Researcher: The target is a YVTN family beta-propeller domain-containing protein from an Acidobacteriota bacterium: MIEAASGKVAGTIDLGGGPEFAAADGTGYVFDNLEDESLVLKIDARKLTVEQRWKTASCESPSSIAMDRPNRRLFIGCRSHVMAVINADTGQVITTLPIGDHVDATAFDPDTRLIFNSNGEGTITVIHQDGPDKYSVFENVKTLPRAKTMALDPKTHTLFLSTAEAGQFEILVVGR

The starting binder is a nanobody, numbered sequentially along its chain: EVQLVESGGGLVQAGGSLRLSCVASGITIENDAIAWYRQPPGNERDWVATILNEYTSYADSVKGRFTVSRDNAKNTLYLQMNSLEPEDTATYYCWDDQNKIWGQGTLVTVSS

Predicted starting complex, target first:
Amino acid sequence: MIEAASGKVAGTIDLGGGPEFAAADGTGYVFDNLEDESLVLKIDARKLTVEQRWKTASCESPSSIAMDRPNRRLFIGCRSHVMAVINADTGQVITTLPIGDHVDATAFDPDTRLIFNSNGEGTITVIHQDGPDKYSVFENVKTLPRAKTMALDPKTHTLFLSTAEAGQFEILVVGR
Amino acid sequence: EVQLVESGGGLVQAGGSLRLSCVASGITIENDAIAWYRQPPGNERDWVATILNEYTSYADSVKGRFTVSRDNAKNTLYLQMNSLEPEDTATYYCWDDQNKIWGQGTLVTVSS
Repeated sequence: MIEAASGKVAGTIDLGGGPEFAAADGTGYVFDNLEDESLVLKIDARKLTVEQRWKTASCESPSSIAMDRPNRRLFIGCRSHVMAVINADTGQVITTLPIGDHVDATAFDPDTRLIFNSNGEGTITVIHQDGPDKYSVFENVKTLPRAKTMALDPKTHTLFLSTAEAGQFEILVVGR
Repeated sequence: EVQLVESGGGLVQAGGSLRLSCVASGITIENDAIAWYRQPPGNERDWVATILNEYTSYADSVKGRFTVSRDNAKNTLYLQMNSLEPEDTATYYCWDDQNKIWGQGTLVTVSS
């Protein structure tokens, strides 16, 4: 896990290390996907114990995760071509929305209430949150195939994607 | 009995302000996600704002005009509504997400 500087005495839980594999809720819990088993885990970050294992029957191969912390909603990108919206307290799937093929990353901008799903097919599916239980597909944006890393600048509401195709590093800038 | 009781609704002219209160009894709301919803006449209930600890979030239609806050000593949630518009006319409800409890509602009417 983490080295000595950040209190990584608990190096016994390795959650895959990737930012798209875990979401923290700010209250001591972390949520993580188990892609091969189609599970979302609720993990007590202080005890380092798995508290819940939620089956995602409507979401096959959960591959990405983001969270609306105040409203306690998880956004799970699924290889079954949906984004599942999940209640972070109960594990109930509230709704699903269509996304593209091979989702690699999901990000949420709480200021614009936009949810970005970067699909490996070369698209971003943008979903707007009208409220904690109400969503709509806002836009599908063409990007590059296998763009994997995604970062959101919350001040400019700008999405940056990277690709390492052909040994070149490229950053795609997607604005509102 | 566990209850959320809203108050502070009434008739106000467009451009005016109103402050709603939601008092909780039988539960402590200090660490809960507590939200305001509103139901315009003849329409579905719409989300307005949520507070969890120090974090707040707002629906697009009220951002910049409404402020949610909490007084933990009084176990009370507030909604300060400024620059009110006729479209803000609705019954306003508070919601405790952890306990899955609605309040009874308080009617706000904004006249043009």

All structures and binding effects here are predictions drawn from modelled interfaces, not measurements.

What does Lys100Arg do in the binder's CDR3?

Modeller: The variant is predicted to bind far more weakly than the starting design. Lys100 only grazes the target's Asn87, and with arginine the binder cannot be placed reliably. The positive charge is preserved, and so faint a contact does not explain the loss.

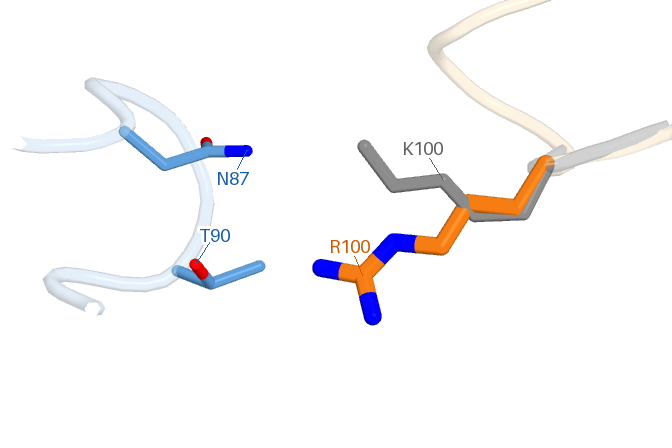
Lys100Arg overlaid on the earlier pose, with the old side chain in gray, the new one in orange, and target residues Asn87 and Thr90 in blue. The close-ups each come from a single predicted structure, whose polar contacts are dashed; the text counts only contacts that most of the models share.

Researcher: What about Tyr58Pro, in CDR2?

Modeller: It is predicted to bind worse than the starting design. Tyr58 makes only marginal contact with the target's Arg113, and the variant has no dependable pose. Proline restricts the backbone and lacks an amide hydrogen, so it may disturb the neighbouring Ser57, which hydrogen-bonds to the target's Asn71.

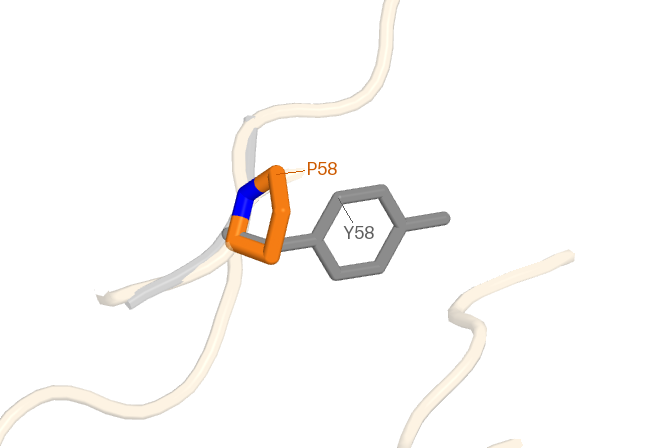
Tyr58Pro, with no target residue near enough to be drawn.

Researcher: How does Leu52Ile fare, also in CDR2?

Modeller: Predicted binding is much worse. Leu52 rests against the target's Pro70 and Arg72, whereas the isoleucine variant finds no convincing fit. The two side chains are equal in size, but isoleucine branches closer to the backbone, which suggests that shape matters here as well as hydrophobicity.

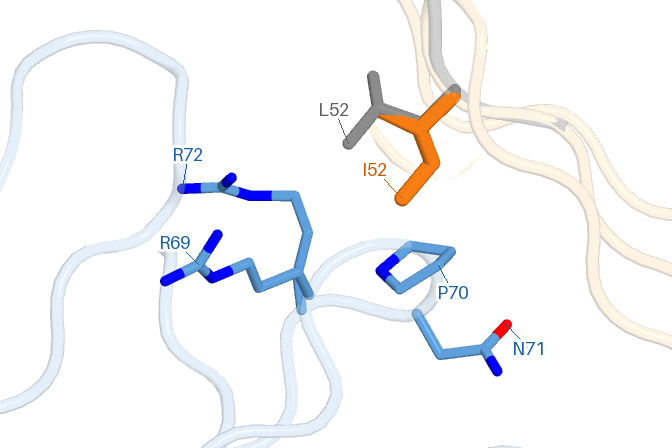
Leu52Ile overlaid on the earlier pose, beside target residues Arg69, Pro70, Asn71 and Arg72.

Researcher: And Asp97Trp, in CDR3?

Modeller: This variant is predicted to bind far more weakly. Asp97 forms a salt bridge with the target's Arg73, although it also lies near the like charge of the target's Asp89. Tryptophan's contacts are uncertain, but a bulky, neutral ring cannot keep that bridge, and losing it probably outweighs any relief from repulsion.

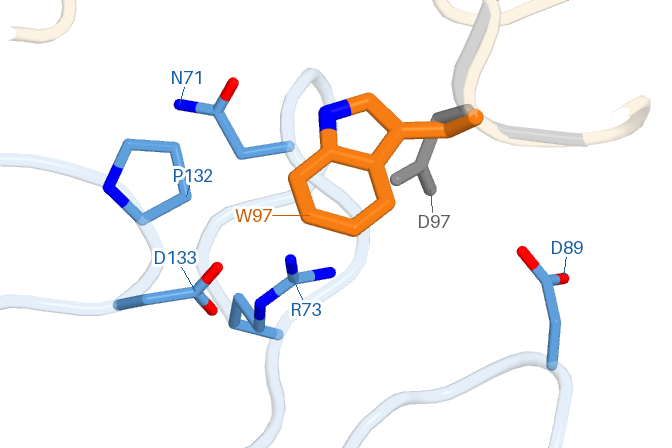
Asp97Trp overlaid on the earlier pose, among target residues including Asn71, Arg73 and Asp89.

Researcher: What happens with Leu52Gly?

Modeller: The nanobody is predicted to bind much worse, and no trustworthy pose emerges. Glycine removes the side chain that lay against the target's Pro70 and Arg72. The lost packing is a likely cause, perhaps along with a more flexible CDR2.

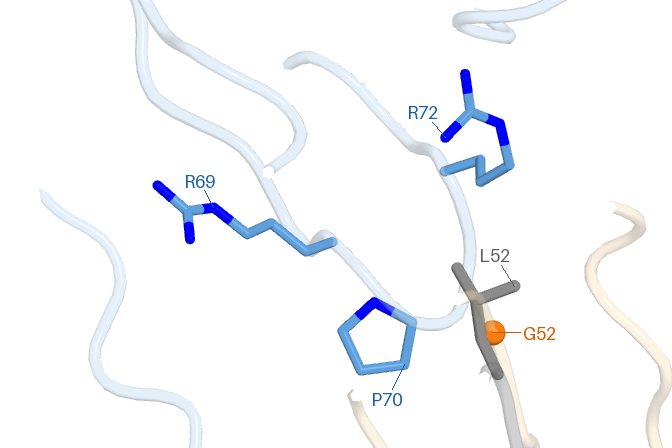
Leu52Gly with target residues Arg69, Pro70 and Arg72.

Researcher: What is the effect of Gln98Asn, in CDR3?

Modeller: It is predicted to bind far more weakly. Gln98 hydrogen-bonds to Asp89 in a target loop, while the variant's placement is unresolved. Asparagine offers the same amide on a chain one carbon shorter, so it may fail to reach that partner.

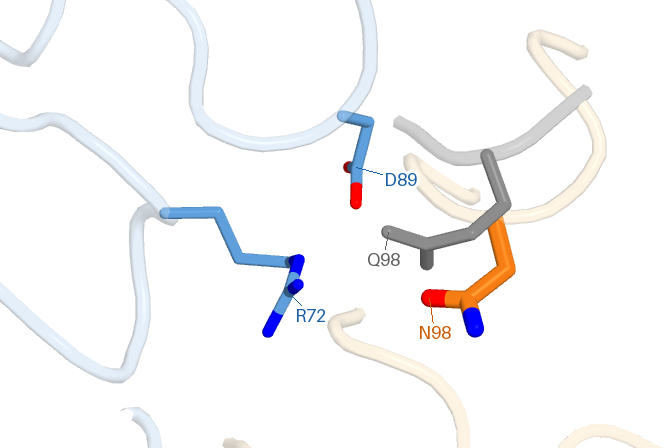
Gln98Asn with target residues Arg72 and Asp89.

Researcher: How about Ala33Gly, in CDR1?

Modeller: The prediction is much worse binding. Ala33 just brushes the target's Pro70, and the variant gives no reliable complex to inspect. Glycine might loosen the local backbone, but the contacts alone do not account for the result.

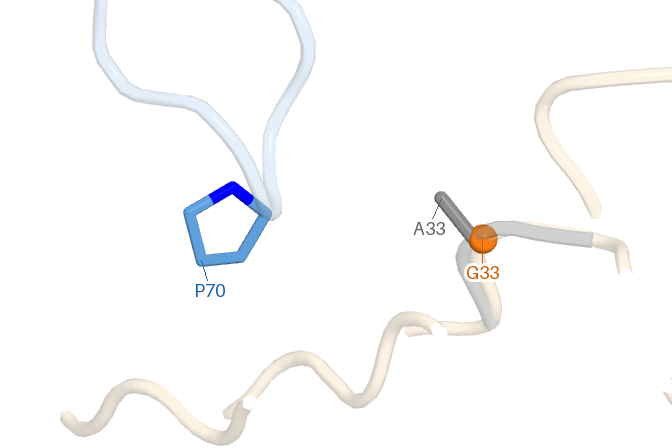
Ala33Gly overlaid on the earlier pose, near target residue Pro70.

Researcher: What does Lys100Asn do?

Modeller: It is predicted to bind far more weakly, so the starting design is still the current lead. Lysine's glancing contact with the target's Asn87 gives way to an uncertain pose. Since both a charged and a neutral replacement fare badly, charge alone seems not to explain the preference for lysine.

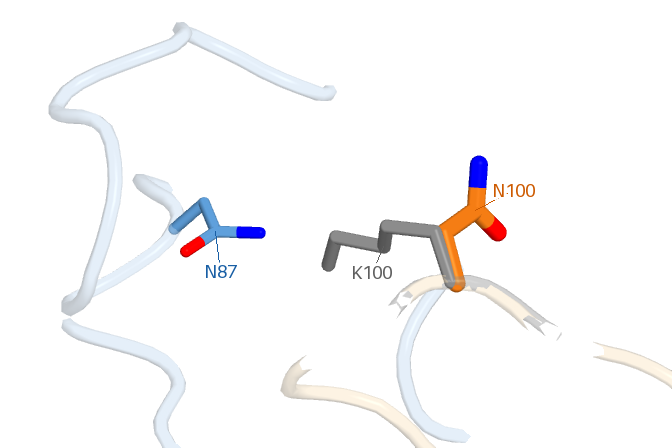
Lys100Asn overlaid on the earlier pose, near target residue Asn87.

Researcher: And Leu52Phe?

Modeller: This variant is predicted to bind far more tightly and becomes the current lead. Phe52 keeps leucine's packing against the target's Pro70 and Arg72 and also reaches Thr27 in a target loop. Its broad, flat ring probably covers the proline ring and the nonpolar parts of the other side chains more fully. Elsewhere, the binder's Thr50 loses its packing against Pro70, apparently an affordable cost.

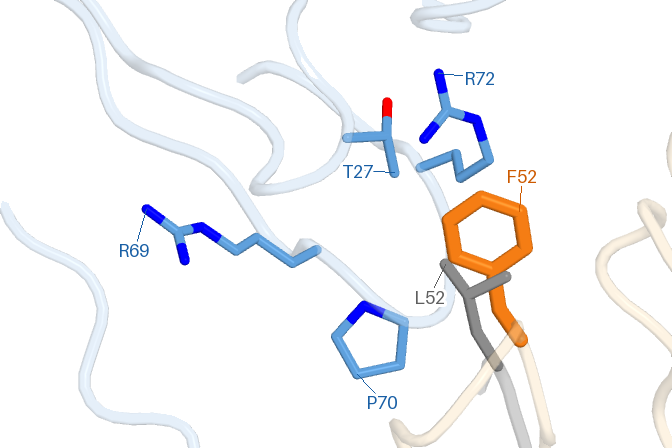
Leu52Phe with target residues Thr27, Arg69, Pro70 and Arg72.

Researcher: With Phe52 carried forward, how does Asp97Thr fare?

Modeller: It is predicted to bind much worse than the current lead, with no clear binding arrangement. Threonine is small and polar but cannot form aspartate's salt bridge to the target's Arg73. That suggests bulk was not tryptophan's only problem.

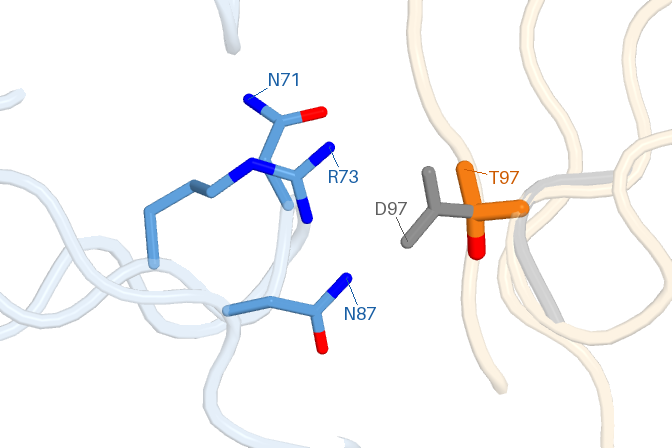
Asp97Thr overlaid on the earlier pose, beside target residues Asn71, Arg73 and Asn87.

Researcher: What about Phe52Tyr?

Modeller: Predicted binding is about the same, and the current lead keeps Phe52. Tyrosine sits against the same target residues, Thr27, Pro70 and Arg72, and adds a hydrogen bond to Arg72. The ring seems to supply the benefit, while the new bond may only repay the cost of taking polar groups out of water.

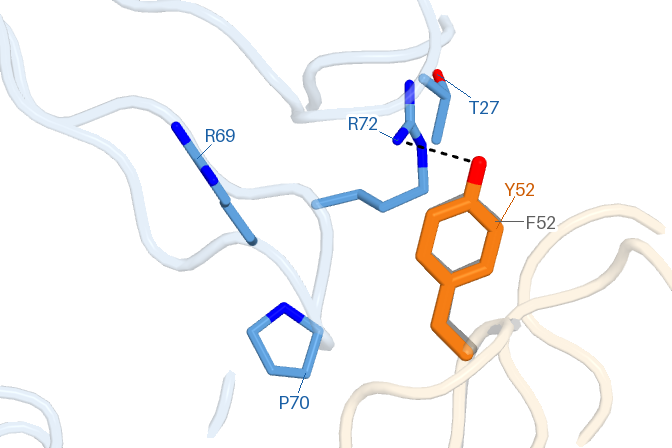
Phe52Tyr with target residues Thr27, Arg69, Pro70 and Arg72.

Researcher: What happens with Asp97Phe?

Modeller: The variant is predicted to bind far more weakly. Its contacts cannot be assigned with confidence, but phenylalanine has no charge to pair with the target's Arg73. Aromatic rings can stack against arginine, yet here that appears to be no substitute for the salt bridge.

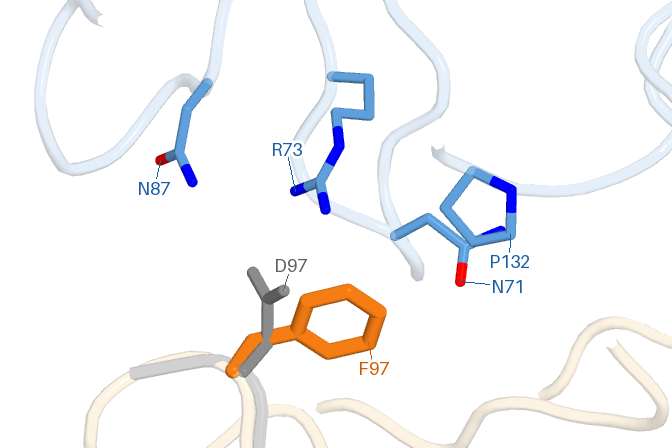
Asp97Phe overlaid on the earlier pose, beside target residues Asn71, Arg73, Asn87 and Pro132.

Researcher: And Asp97Asn?

Modeller: It too is predicted to bind much worse, and it lacks a credible pose. Asparagine nearly matches aspartate in size and shape but is neutral, making this the cleanest test of charge. Together with tryptophan, threonine and phenylalanine, it points to the salt bridge with the target's Arg73 as the feature that matters.

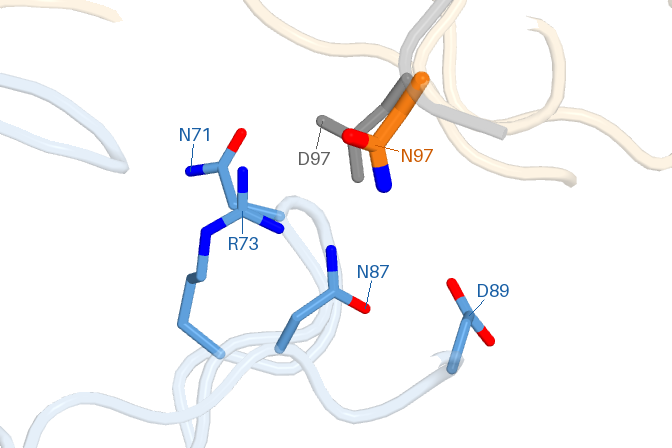
Asp97Asn overlaid on the earlier pose, beside target residues Asn71, Arg73, Asn87 and Asp89.

Researcher: What does Asn53Phe do, in CDR2?

Modeller: Binding is predicted to be far weaker. Asn53 scarcely reaches the target's Thr27, and the variant cannot be positioned with any certainty, so the contacts leave the drop unexplained. Asparagine often supports tight turns, and replacing it could alter the loop that presents the binder's Phe52.

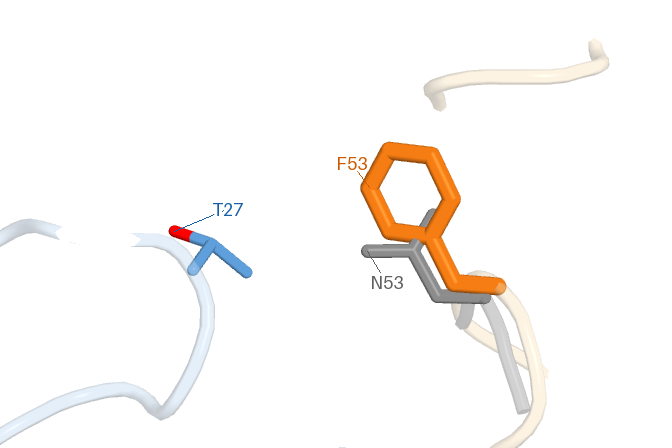
Asn53Phe overlaid on the earlier pose, near target residue Thr27.

Researcher: How does Ser57Thr fare, also in CDR2?

Modeller: It is predicted to bind better and becomes the current lead. Ser57 lies against the target's Pro70 and hydrogen-bonds to its Asn71. Thr57 keeps the Pro70 contact but bonds to the target's Arg113 instead. The added methyl group may fill space while holding the hydroxyl toward this new partner.

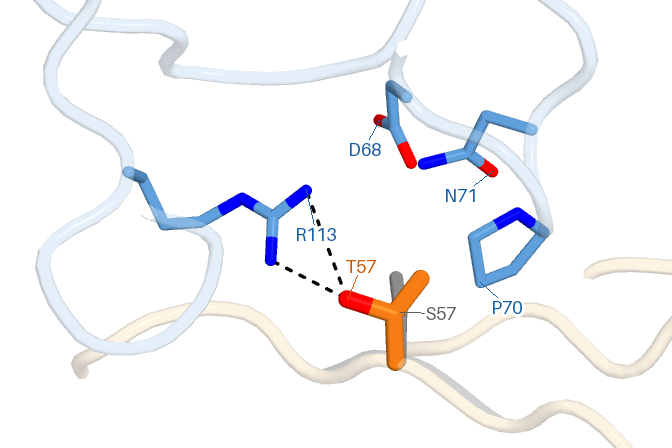
Ser57Thr with target residues Asp68, Pro70, Asn71 and Arg113.

Researcher: Which design is best overall?

Modeller: The one carrying Leu52Phe + Ser57Thr. It is predicted to bind far more tightly than the starting nanobody, although confidence in its modelled interface is only moderate.

Its sequence is: EVQLVESGGGLVQAGGSLRLSCVASGITIENDAIAWYRQPPGNERDWVATIFNEYTTYADSVKGRFTVSRDNAKNTLYLQMNSLEPEDTATYYCWDDQNKIWGQGTLVTVSS

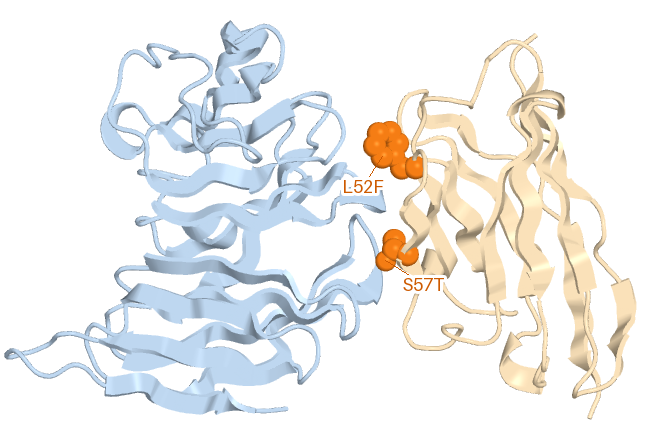
The whole final complex, with the target in pale blue, the binder in pale orange, and the Leu52Phe + Ser57Thr side chains as orange spheres.

Researcher: What does this target want from a binder?

Modeller: The predictions favor close CDR2 packing around the target's helical Pro70 and Asn71. Binder position 52 does best with an aromatic ring, phenylalanine or tyrosine, spanning the target's Thr27, Pro70 and Arg72. Position 57 prefers threonine to serine, combining packing with a hydrogen bond to the target's Arg113. In CDR3, the predictions favor a negatively charged Asp97 facing the target's Arg73, and an amide with the reach of Gln98 for its Asp89.

Other binder residues support the final model, though no substitution tests them. Thr50 hydrogen-bonds to the target's Asn71, and Tyr55 leans on its Pro70. From the framework, Trp47 covers the target's Arg113, Gly131 and Pro132, Glu44 forms a salt bridge with its Lys134, and Asp60 and Lys63 hydrogen-bond to its His128 and Asp111 backbone, respectively.

In the binder, the predictions argue against neutralizing Asp97, shortening Gln98, or putting glycine or isoleucine at position 52. They also disfavor glycine at 33, phenylalanine at 53, proline at 58, and arginine or asparagine at 100, so a residue that makes little contact with this target is not necessarily free to change.